The binder covered a largely helical surface of the target, an HTH hxlR-type domain-containing protein, where a hydrophobic patch lay between loops bearing acidic and polar side chains. All structures and binding outcomes described here were computed, and none came from an experiment.

Target sequence: MNVNTQLKNFPIDNVIQLIRKKWVVQIINDLFFGKTRFHEFKEDKPKLSNRVLSSCLKEMEDNGLIKRIVDKYDKKNVRYYLTEKGRSLNKIIYEMAIFSVDSEDYTDQTKDELKTVFKERLL

Starting nanobody (VHH) sequence: QLQLVETGGGLVKPGGSLRLSCVVSGFLEIKSILAWVRQAPGKELEWVSSIYVGTGTTYYEDSVKGRFTISTDNAKNTLYLQMSSLKPEDTAVYYCARAIKVMGIYVTLHWGQGTQVTVSS

In silico complex, binder last:
């Protein structure tokens, strides 16, 4: 029996598939930080094209992580929100953020400030 | 504690120019990102421009490209925003901010008090 075959259905693979794309984690973070608009997700991300962002948002929607809401009176007013499933990633995103902060050469004061912000926004 | 103080706002006619300053006091880490963020009356906060302290790399929001220039003077611990070809839609309170980029997102740690820019006839 192939050991790799037995590991094929390892439960963590479901989570890996949800967050493995380059921009998914960053967009989920943006949503936790209050961004909801297409142009807001592109702010300060010069390497993120409209085509790539559209593809990412559609995949996140198809996976049940976000929902796309169109304003009843203004069809160009589109907003994106985390679903209950999307929000349930909060602790995973939090621990990724803590690891990222601790992996950088910041002062202890800056690390504490960053961790406080992530705790307030994600937990 | 790091403090940010903006000056240089005022009233200017369309097509005019204005230079905003932000004096930084306290320790500013090399990985810091300094930014200008604005809020027009009744509108949400809008990022305008950023500069990476360590590399000097600059970024601009599309509507201000070619009109605004962000820069720093390390000898004076000062961030600048040179604004040219000003339009009425540039009317806003302009804030200086310090951020750190973590996992592809800006985390804003400090804000200035803001300075009013009014562009009108």
């Amino acid at each position: 029996m192939n050991v790799n075959t037995q590991l094929k259905n390892f439960p963590i693979d479901n989570v890996i598939q949800l967050i493995r794309k380059k921009w998914v984690v960053q967009i989920i973070n943006d949503l936790f930080f209050g961004k909801t608009r297409f142009h807001e997700f592109k702010e300060d991300k010069p390497k993120l094209s409209n085509r790539v962002l559209s593809s990412c948002l559609k995949e996140m929607e198809d996976n049940g992580l976000i929902k796309r809401i169109v304003d009843k009176y203004d069809k160009k007013n589109v907003r994106y929100y985390l679903t209950e499933k999307g929000r349930s990633l909060n602790k995973i995103i939090y621990e990724m953020a803590i690891f990222s902060v601790d992996s950088e050469d910041y002062t202890d004061q800056t690390k504490d400030e960053l961790k406080t912000v992530f705790k307030e926004r994600l937990l | 504690q790091l403090q940010l103080v903006e000056t240089g706002g005022g009233l200017v006619k369309p097509g005019g120019s204005l230079r905003l300053s932000c004096v930084v006091s306290g320790f500013l880490e090399i990985k810091s990102i300094l930014a200008w963020v604005r809020q027009a009356p009744g509108k949400e906060l809008e990022w305008v421009s950023s500069i990476y302290v360590g590399t000097g790399t600059t970024y601009y929001e599309d509507s201000v490209k070619g009109r605004f220039t962000i820069s720093t003077d390390n000898a004076k611990n000062t961030l600048y925003l040179q604004m040219s070809s000003l339009k009425p839609e540039d009317t806003a309170v302009y804030y200086c901010a310090r951020a750190i980029k973590v996992m592809g997102i800006y985390v804003t740690l400090h804000w200035g008090q803001g300075t009013q820019v009014t562009v009108s006839s």

Residues were numbered sequentially along each chain, not by an antibody scheme, and all mutations were in the binder. Initially its CDR3 loop lay across target Phe33, Leu114, Val117 and Phe118, while CDR1 met the target loop from Glu104 to Thr107.

The first mutant, Val102 to Ile with Val107 to Ile, left predicted binding essentially unchanged. In CDR3, Ile102 exchanged target Leu114 for Ser100 while keeping Val101 and Phe118, and Ile107 extended to target Phe33. The added bulk brought no evident net benefit, so the starting sequence remained the working design.

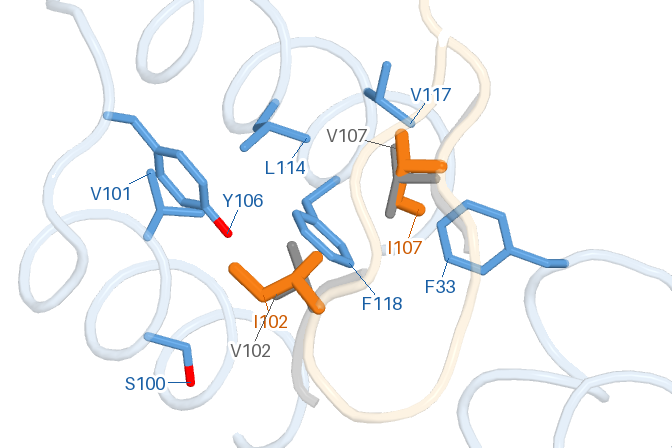
Val102 to Ile and Val107 to Ile are shown with old side chains in gray, new ones in orange and target residues, including Phe33, Ser100 and Phe118, in blue. Here and below, any dashes link polar atoms that lie close in one sampled model; the text counts only contacts that most of the models share.

Combining Gly54 to Ser, Tyr106 to His and Val107 to Ile improved the modelled interface. His106 lay against target Asp44, as the tyrosine had, and added a hydrogen bond to it through its own backbone. Ile107 again reached target Phe33, whereas position 54 in CDR2 had no persistent contact in either form. The new hydrogen bond may have helped, and all three mutations were carried forward.

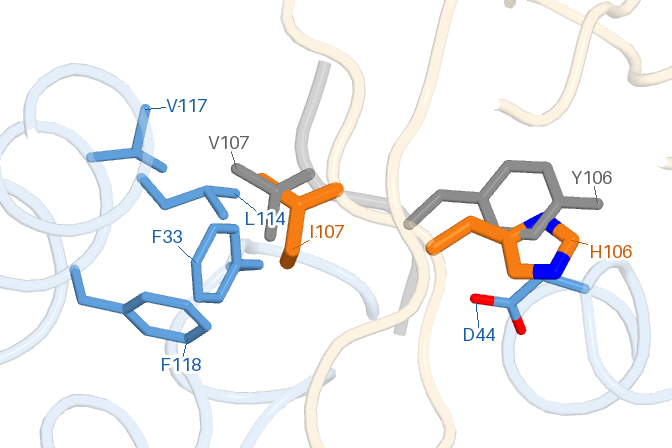
Val107 to Ile and Tyr106 to His appear with target Phe33, Asp44 and Phe118.

Arg98 to Leu, Gly104 to His and Ile107 to Trp were together predicted to impair binding severely. Arg98 and Gly104 had only grazed the target, while Ile107 had occupied the hydrophobic patch. No reliable binding mode emerged, so crowding by the larger rings remained a conjecture.

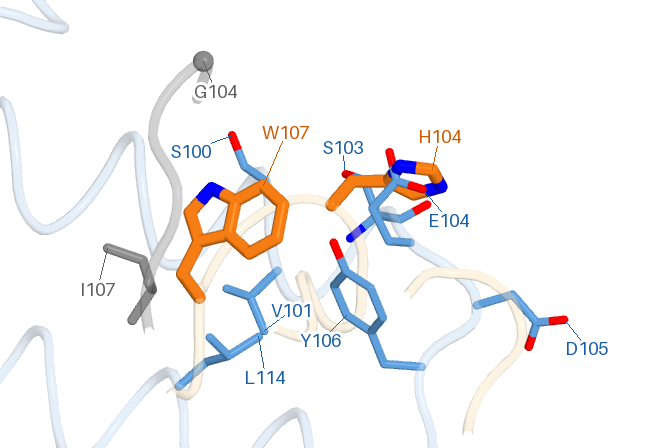
Ile107 to Trp and Gly104 to His are overlaid on the earlier pose, with target Ser100, Glu104 and Tyr106.

With Tyr59 to Ser and Lys101 to Tyr, the nanobody was predicted to bind more tightly. Position 59 gave up only a marginal contact with target Pro46. Position 101 traded a backbone hydrogen bond to target Tyr106 for packing against target Asp44 and a hydrogen bond to that residue's backbone, a combination suited to a ring bearing a hydroxyl. The backbone of binder Gly104 also bonded to target Lys45, although framework contacts with target Glu43 and Arg79 disappeared. Both mutations entered the working design.

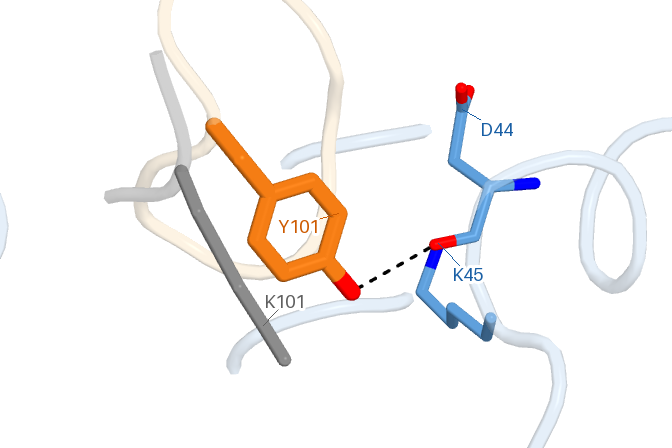
Lys101 to Tyr is drawn beside target Asp44 and Lys45.

Glu29 to Leu with Leu109 to Ile was expected to give a much weaker binder. In CDR1, Glu29 had hydrogen-bonded to target Thr107 and Thr110, which a leucine side chain cannot do, and Leu29 made no lasting contact. Ile109 only brushed target Glu113 and Leu114, where leucine had packed, and the salt bridge from binder Arg98 to target Glu113 was lost.

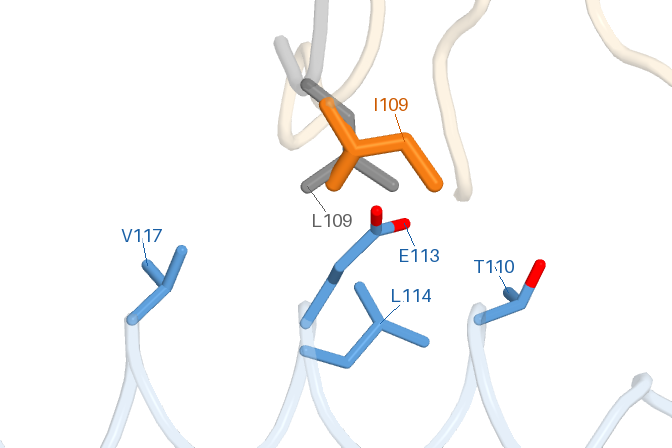
Leu109 to Ile is shown with target Thr110, Glu113 and Leu114.

After Val102 to Tyr and Ile107 to Tyr, the modelled interface deteriorated sharply. Tyr102 formed new hydrogen bonds to target Ser100 and Val101, and Tyr107 retained the isoleucine's partners, so their own contacts did not explain the result. The rings may have displaced the intervening loop, since binder Met103 lost target Met96 and Phe118, and the Gly104 hydrogen bond moved from target Lys45 to Lys35.

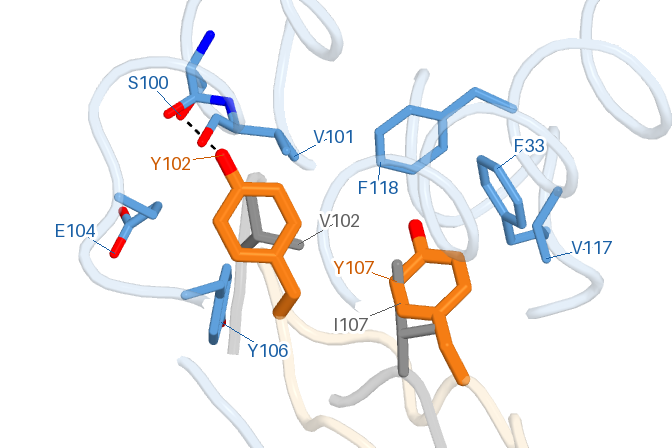
Val102 to Tyr and Ile107 to Tyr appear among target Phe33, Ser100, Val101 and Phe118.

The mutant carrying His106 to Lys and Ile107 to Val was predicted to bind more weakly. Lys106 replaced the hydrogen bond to target Asp44 with a salt bridge, but the shorter Val107 no longer reached target Phe33, and binder Met103 left target Phe118. The charge pair apparently did not make up for these losses.

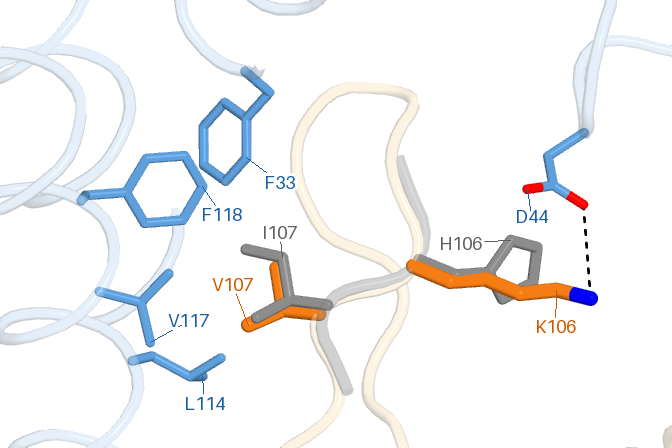
Ile107 to Val and His106 to Lys are drawn with target Phe33, Asp44 and Phe118.

Ile100 to Leu with Gly104 to Ile was predicted to impair binding. Leu100 kept target Tyr106 and Leu114 but lost Thr110, as did binder Arg98. Ile104 rested against target Gln26 and Lys45 without the glycine's backbone hydrogen bond, suggesting that a side chain here altered the loop's shape.

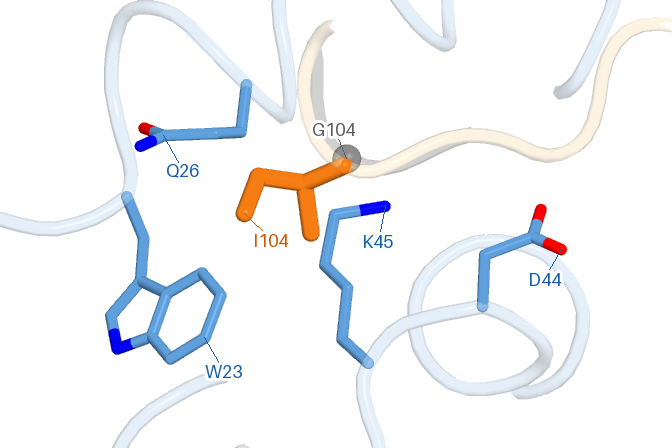
Gly104 to Ile is shown near target Gln26 and Lys45.

Glu29 to Asp and Val102 to Ile yielded what was expected to be a stronger binder. The shorter Asp29 left target Tyr106 but preserved the hydrogen bonds to Thr107 and Thr110, and nearby binder Lys31 gained contact with target Asp105. Ile102 added target Ser100 and Val101 to the valine's contact with Phe118. Ile102 had earlier been part of a neutral mutant, so the gain might have come from Asp29 or from the altered CDR3 context. Both mutations were retained.

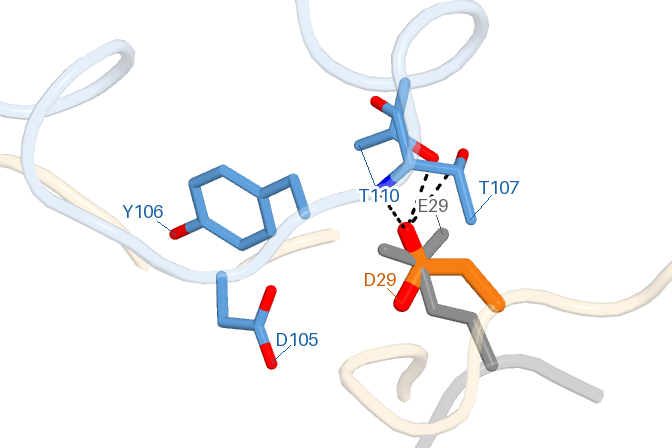
Glu29 to Asp appears with target Asp105, Tyr106, Thr107 and Thr110.

Introducing Arg98 to Asn, Gly104 to Val and Leu109 to Gln greatly impaired predicted binding. The mutations removed the arginine that bonded to target Thr110 and Glu113, the glycine at target Lys45 and the leucine against target Leu114. The binder could not be placed with confidence, leaving their separate effects unresolved.

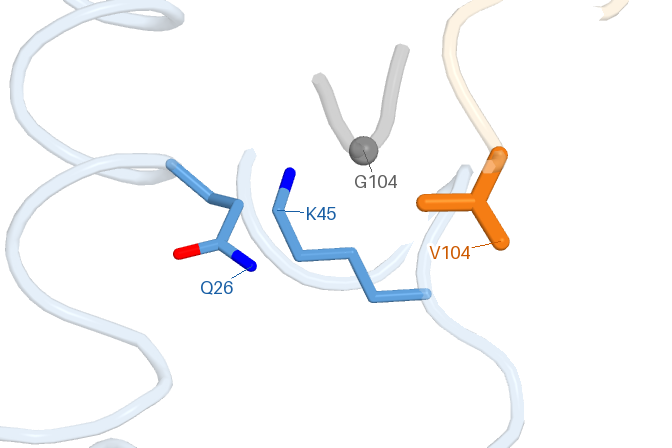
Gly104 to Val is overlaid on the earlier pose beside target Gln26 and Lys45.

With Ile100 to Met, Met103 to Tyr and Ile105 to Trp, the modelled interface deteriorated markedly. Met100 kept the same partners, but Trp105 left target Phe33 and Lys35 for a site including Asn29, Ala97 and Phe118, previously held by binder Met103. Tyr103 lay against target Ser100 instead, and binder Tyr101 lost target Asp44. The large aromatics appeared to have rearranged the CDR3 tip.

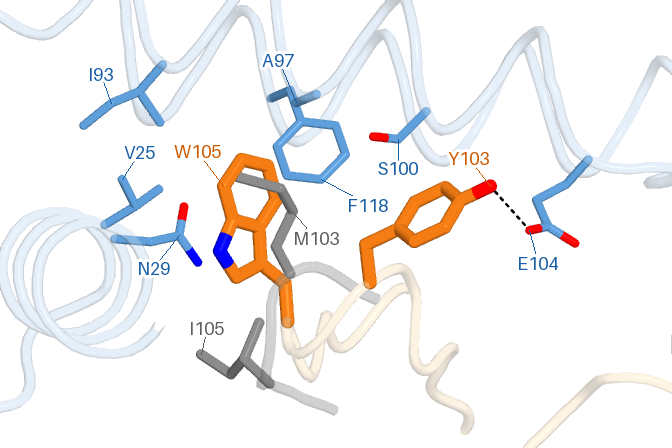
Ile105 to Trp and Met103 to Tyr are shown with target Asn29, Ala97, Ser100 and Phe118.

A mutant with Asp29 to Gln, Ile102 to Ser and Met103 to Thr was predicted to bind far more weakly. It gave no dependable structure of the complex. The smaller polar side chains plausibly covered target Ala97, Val101 and Phe118 poorly, and losing the carboxylate at target Thr107 may also have mattered.

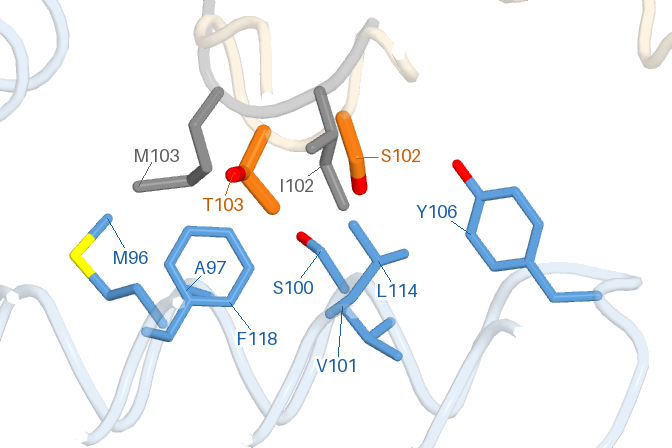
Met103 to Thr and Ile102 to Ser appear with target Ala97, Val101 and Phe118.

Ile100 to Val, Tyr101 to Lys and His106 to Tyr were expected to make a far weaker binder. Val100 fell short of target Thr110, Lys101 returned to its backbone bond with target Tyr106, and binder Tyr106 touched target Asp44 without a hydrogen bond. Binder Gly104 also released target Lys45, suggesting a looser hold on that loop.

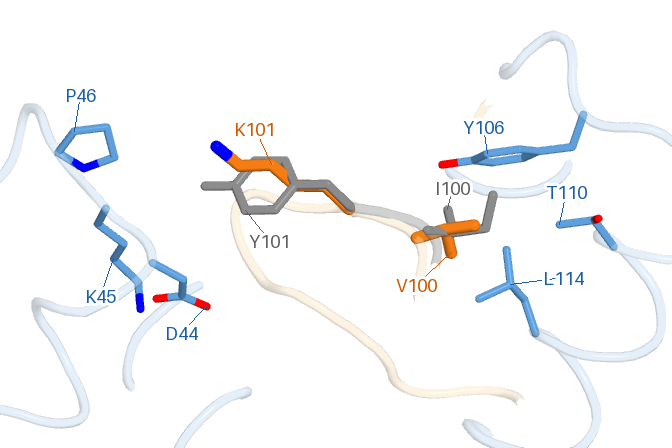
Ile100 to Val and Tyr101 to Lys are drawn with target Asp44, Tyr106 and Thr110.

The reversions Ser59 to Tyr, His106 to Tyr and Ile107 to Val impaired predicted binding. Tyr59 had no stable contact, and this time Val107 kept target Phe33. The likelier cause lay at target Asp44 and Lys45, which lost their hydrogen bonds from binder positions 106 and 104.

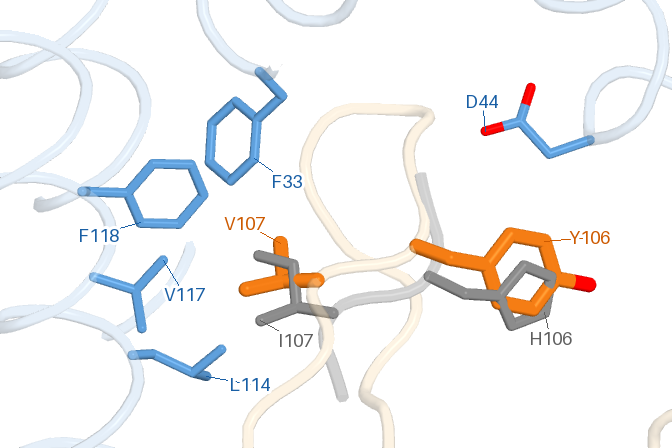
Ile107 to Val and His106 to Tyr are shown with target Phe33, Asp44 and Phe118.

Reverting Ser54 to Gly and Tyr101 to Lys caused a large deterioration of the modelled interface. Neither residue at position 54 engaged the target consistently, whereas Lys101 only skimmed target Asp44 and the bond from binder Gly104 to target Lys45 disappeared. This pointed to Tyr101 as a support for the loop, although the mutation was not isolated.

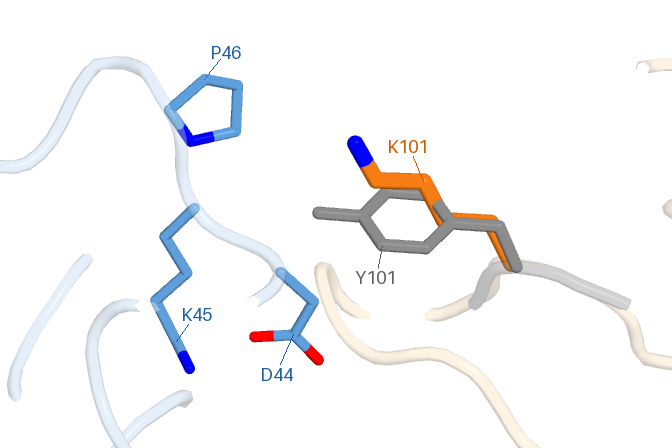
Tyr101 to Lys appears beside target Asp44, Lys45 and Pro46.

Arg98 to Ile with Ile105 to Pro was predicted to impair binding greatly, and no credible placement was found. Isoleucine could not reproduce the arginine's salt bridge to target Glu113, and proline may have distorted the loop where Ile105 had met target Phe33 and Lys35.

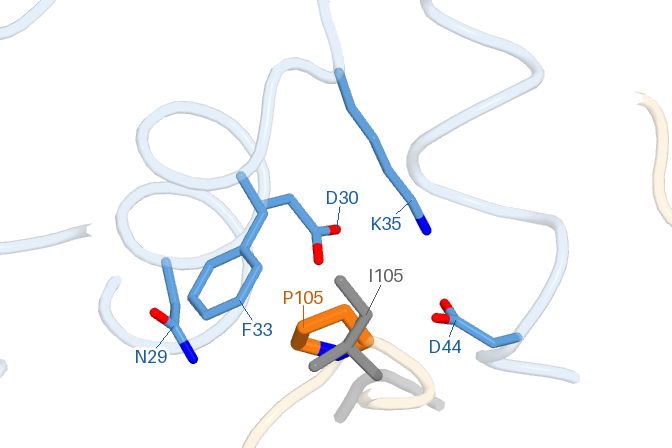
Ile105 to Pro is drawn with target Asn29, Phe33 and Lys35.

Given Lys31 to Gly and Ile105 to Lys, the nanobody was predicted to bind much more weakly. Its position on the target was again uncertain. Glycine removed the side chain that had paired with target Glu104, while Lys105 would have brought a positive charge against target Phe33 and Lys35.

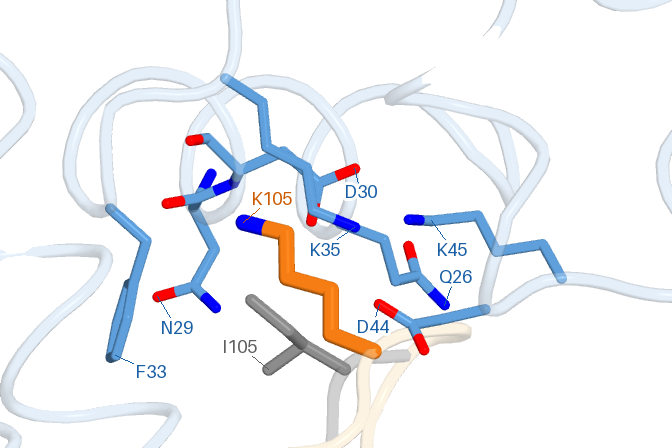
Ile105 to Lys is overlaid on the earlier pose with target Asp30, Phe33 and Lys35.

Pairing Lys31 to Gly with His106 to Tyr was expected to produce a weaker binder. Gly31 lost the salt bridge to target Glu104 and the packing against target Asp105 and Tyr106, and binder position 106 lost its hydrogen bond to target Asp44. Because this mutant kept a defined binding mode, Lys105 had probably contributed to the larger loss in the preceding one.

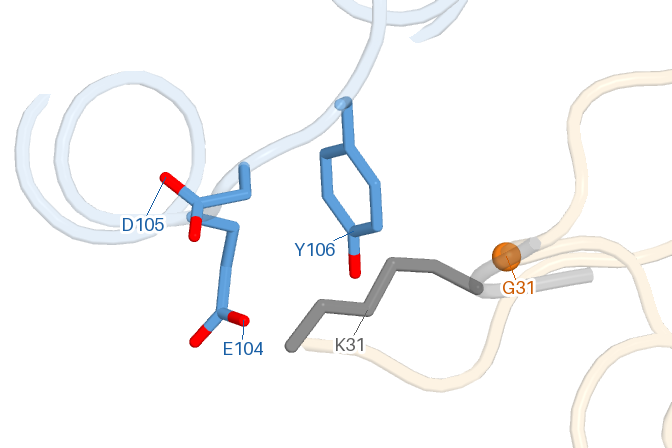
Lys31 to Gly is shown with target Glu104, Asp105 and Tyr106.

The best design overall combined Glu29 to Asp, Gly54 to Ser, Tyr59 to Ser, Lys101 to Tyr, Val102 to Ile, Tyr106 to His and Val107 to Ile. It was predicted to bind far more tightly than the starting nanobody, through a confidently modelled interface.

Final sequence: QLQLVETGGGLVKPGGSLRLSCVVSGFLDIKSILAWVRQAPGKELEWVSSIYVSTGTTSYEDSVKGRFTISTDNAKNTLYLQMSSLKPEDTAVYYCARAIYIMGIHITLHWGQGTQVTVSS

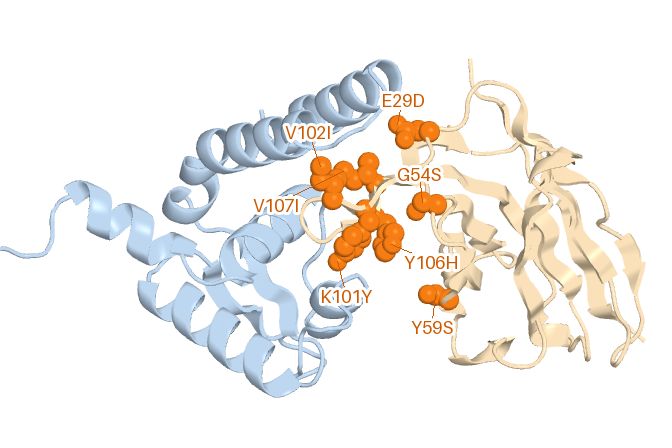
The whole final complex is shown with the target in pale blue, the binder in pale orange and side chains that differ from the start as orange spheres.

Because mutations always came in groups, preferences at single positions remained inferences. The predictions favored medium-sized, nonaromatic hydrophobic side chains in CDR3, with Ile100, Ile102, Met103, Ile105, Ile107 and Leu109 covering the surface around target Phe33, Leu114 and Phe118. At its rim they favored binder Tyr101, Gly104 and His106 for hydrogen bonds to target Asp44 and Lys45. Elsewhere they favored binder Asp29 at target Thr107 and Thr110, and binder Lys31 and Arg98 opposite target Glu104 and Glu113, respectively. Binder Ser54 and Ser59 had no evident role in the contacts. The predictions disfavored combinations that put bulky aromatics at binder positions 102, 103, 105 or 107, introduced polar residues or proline at the hydrophobic tip, added a side chain at position 104, or removed the surrounding polar anchors.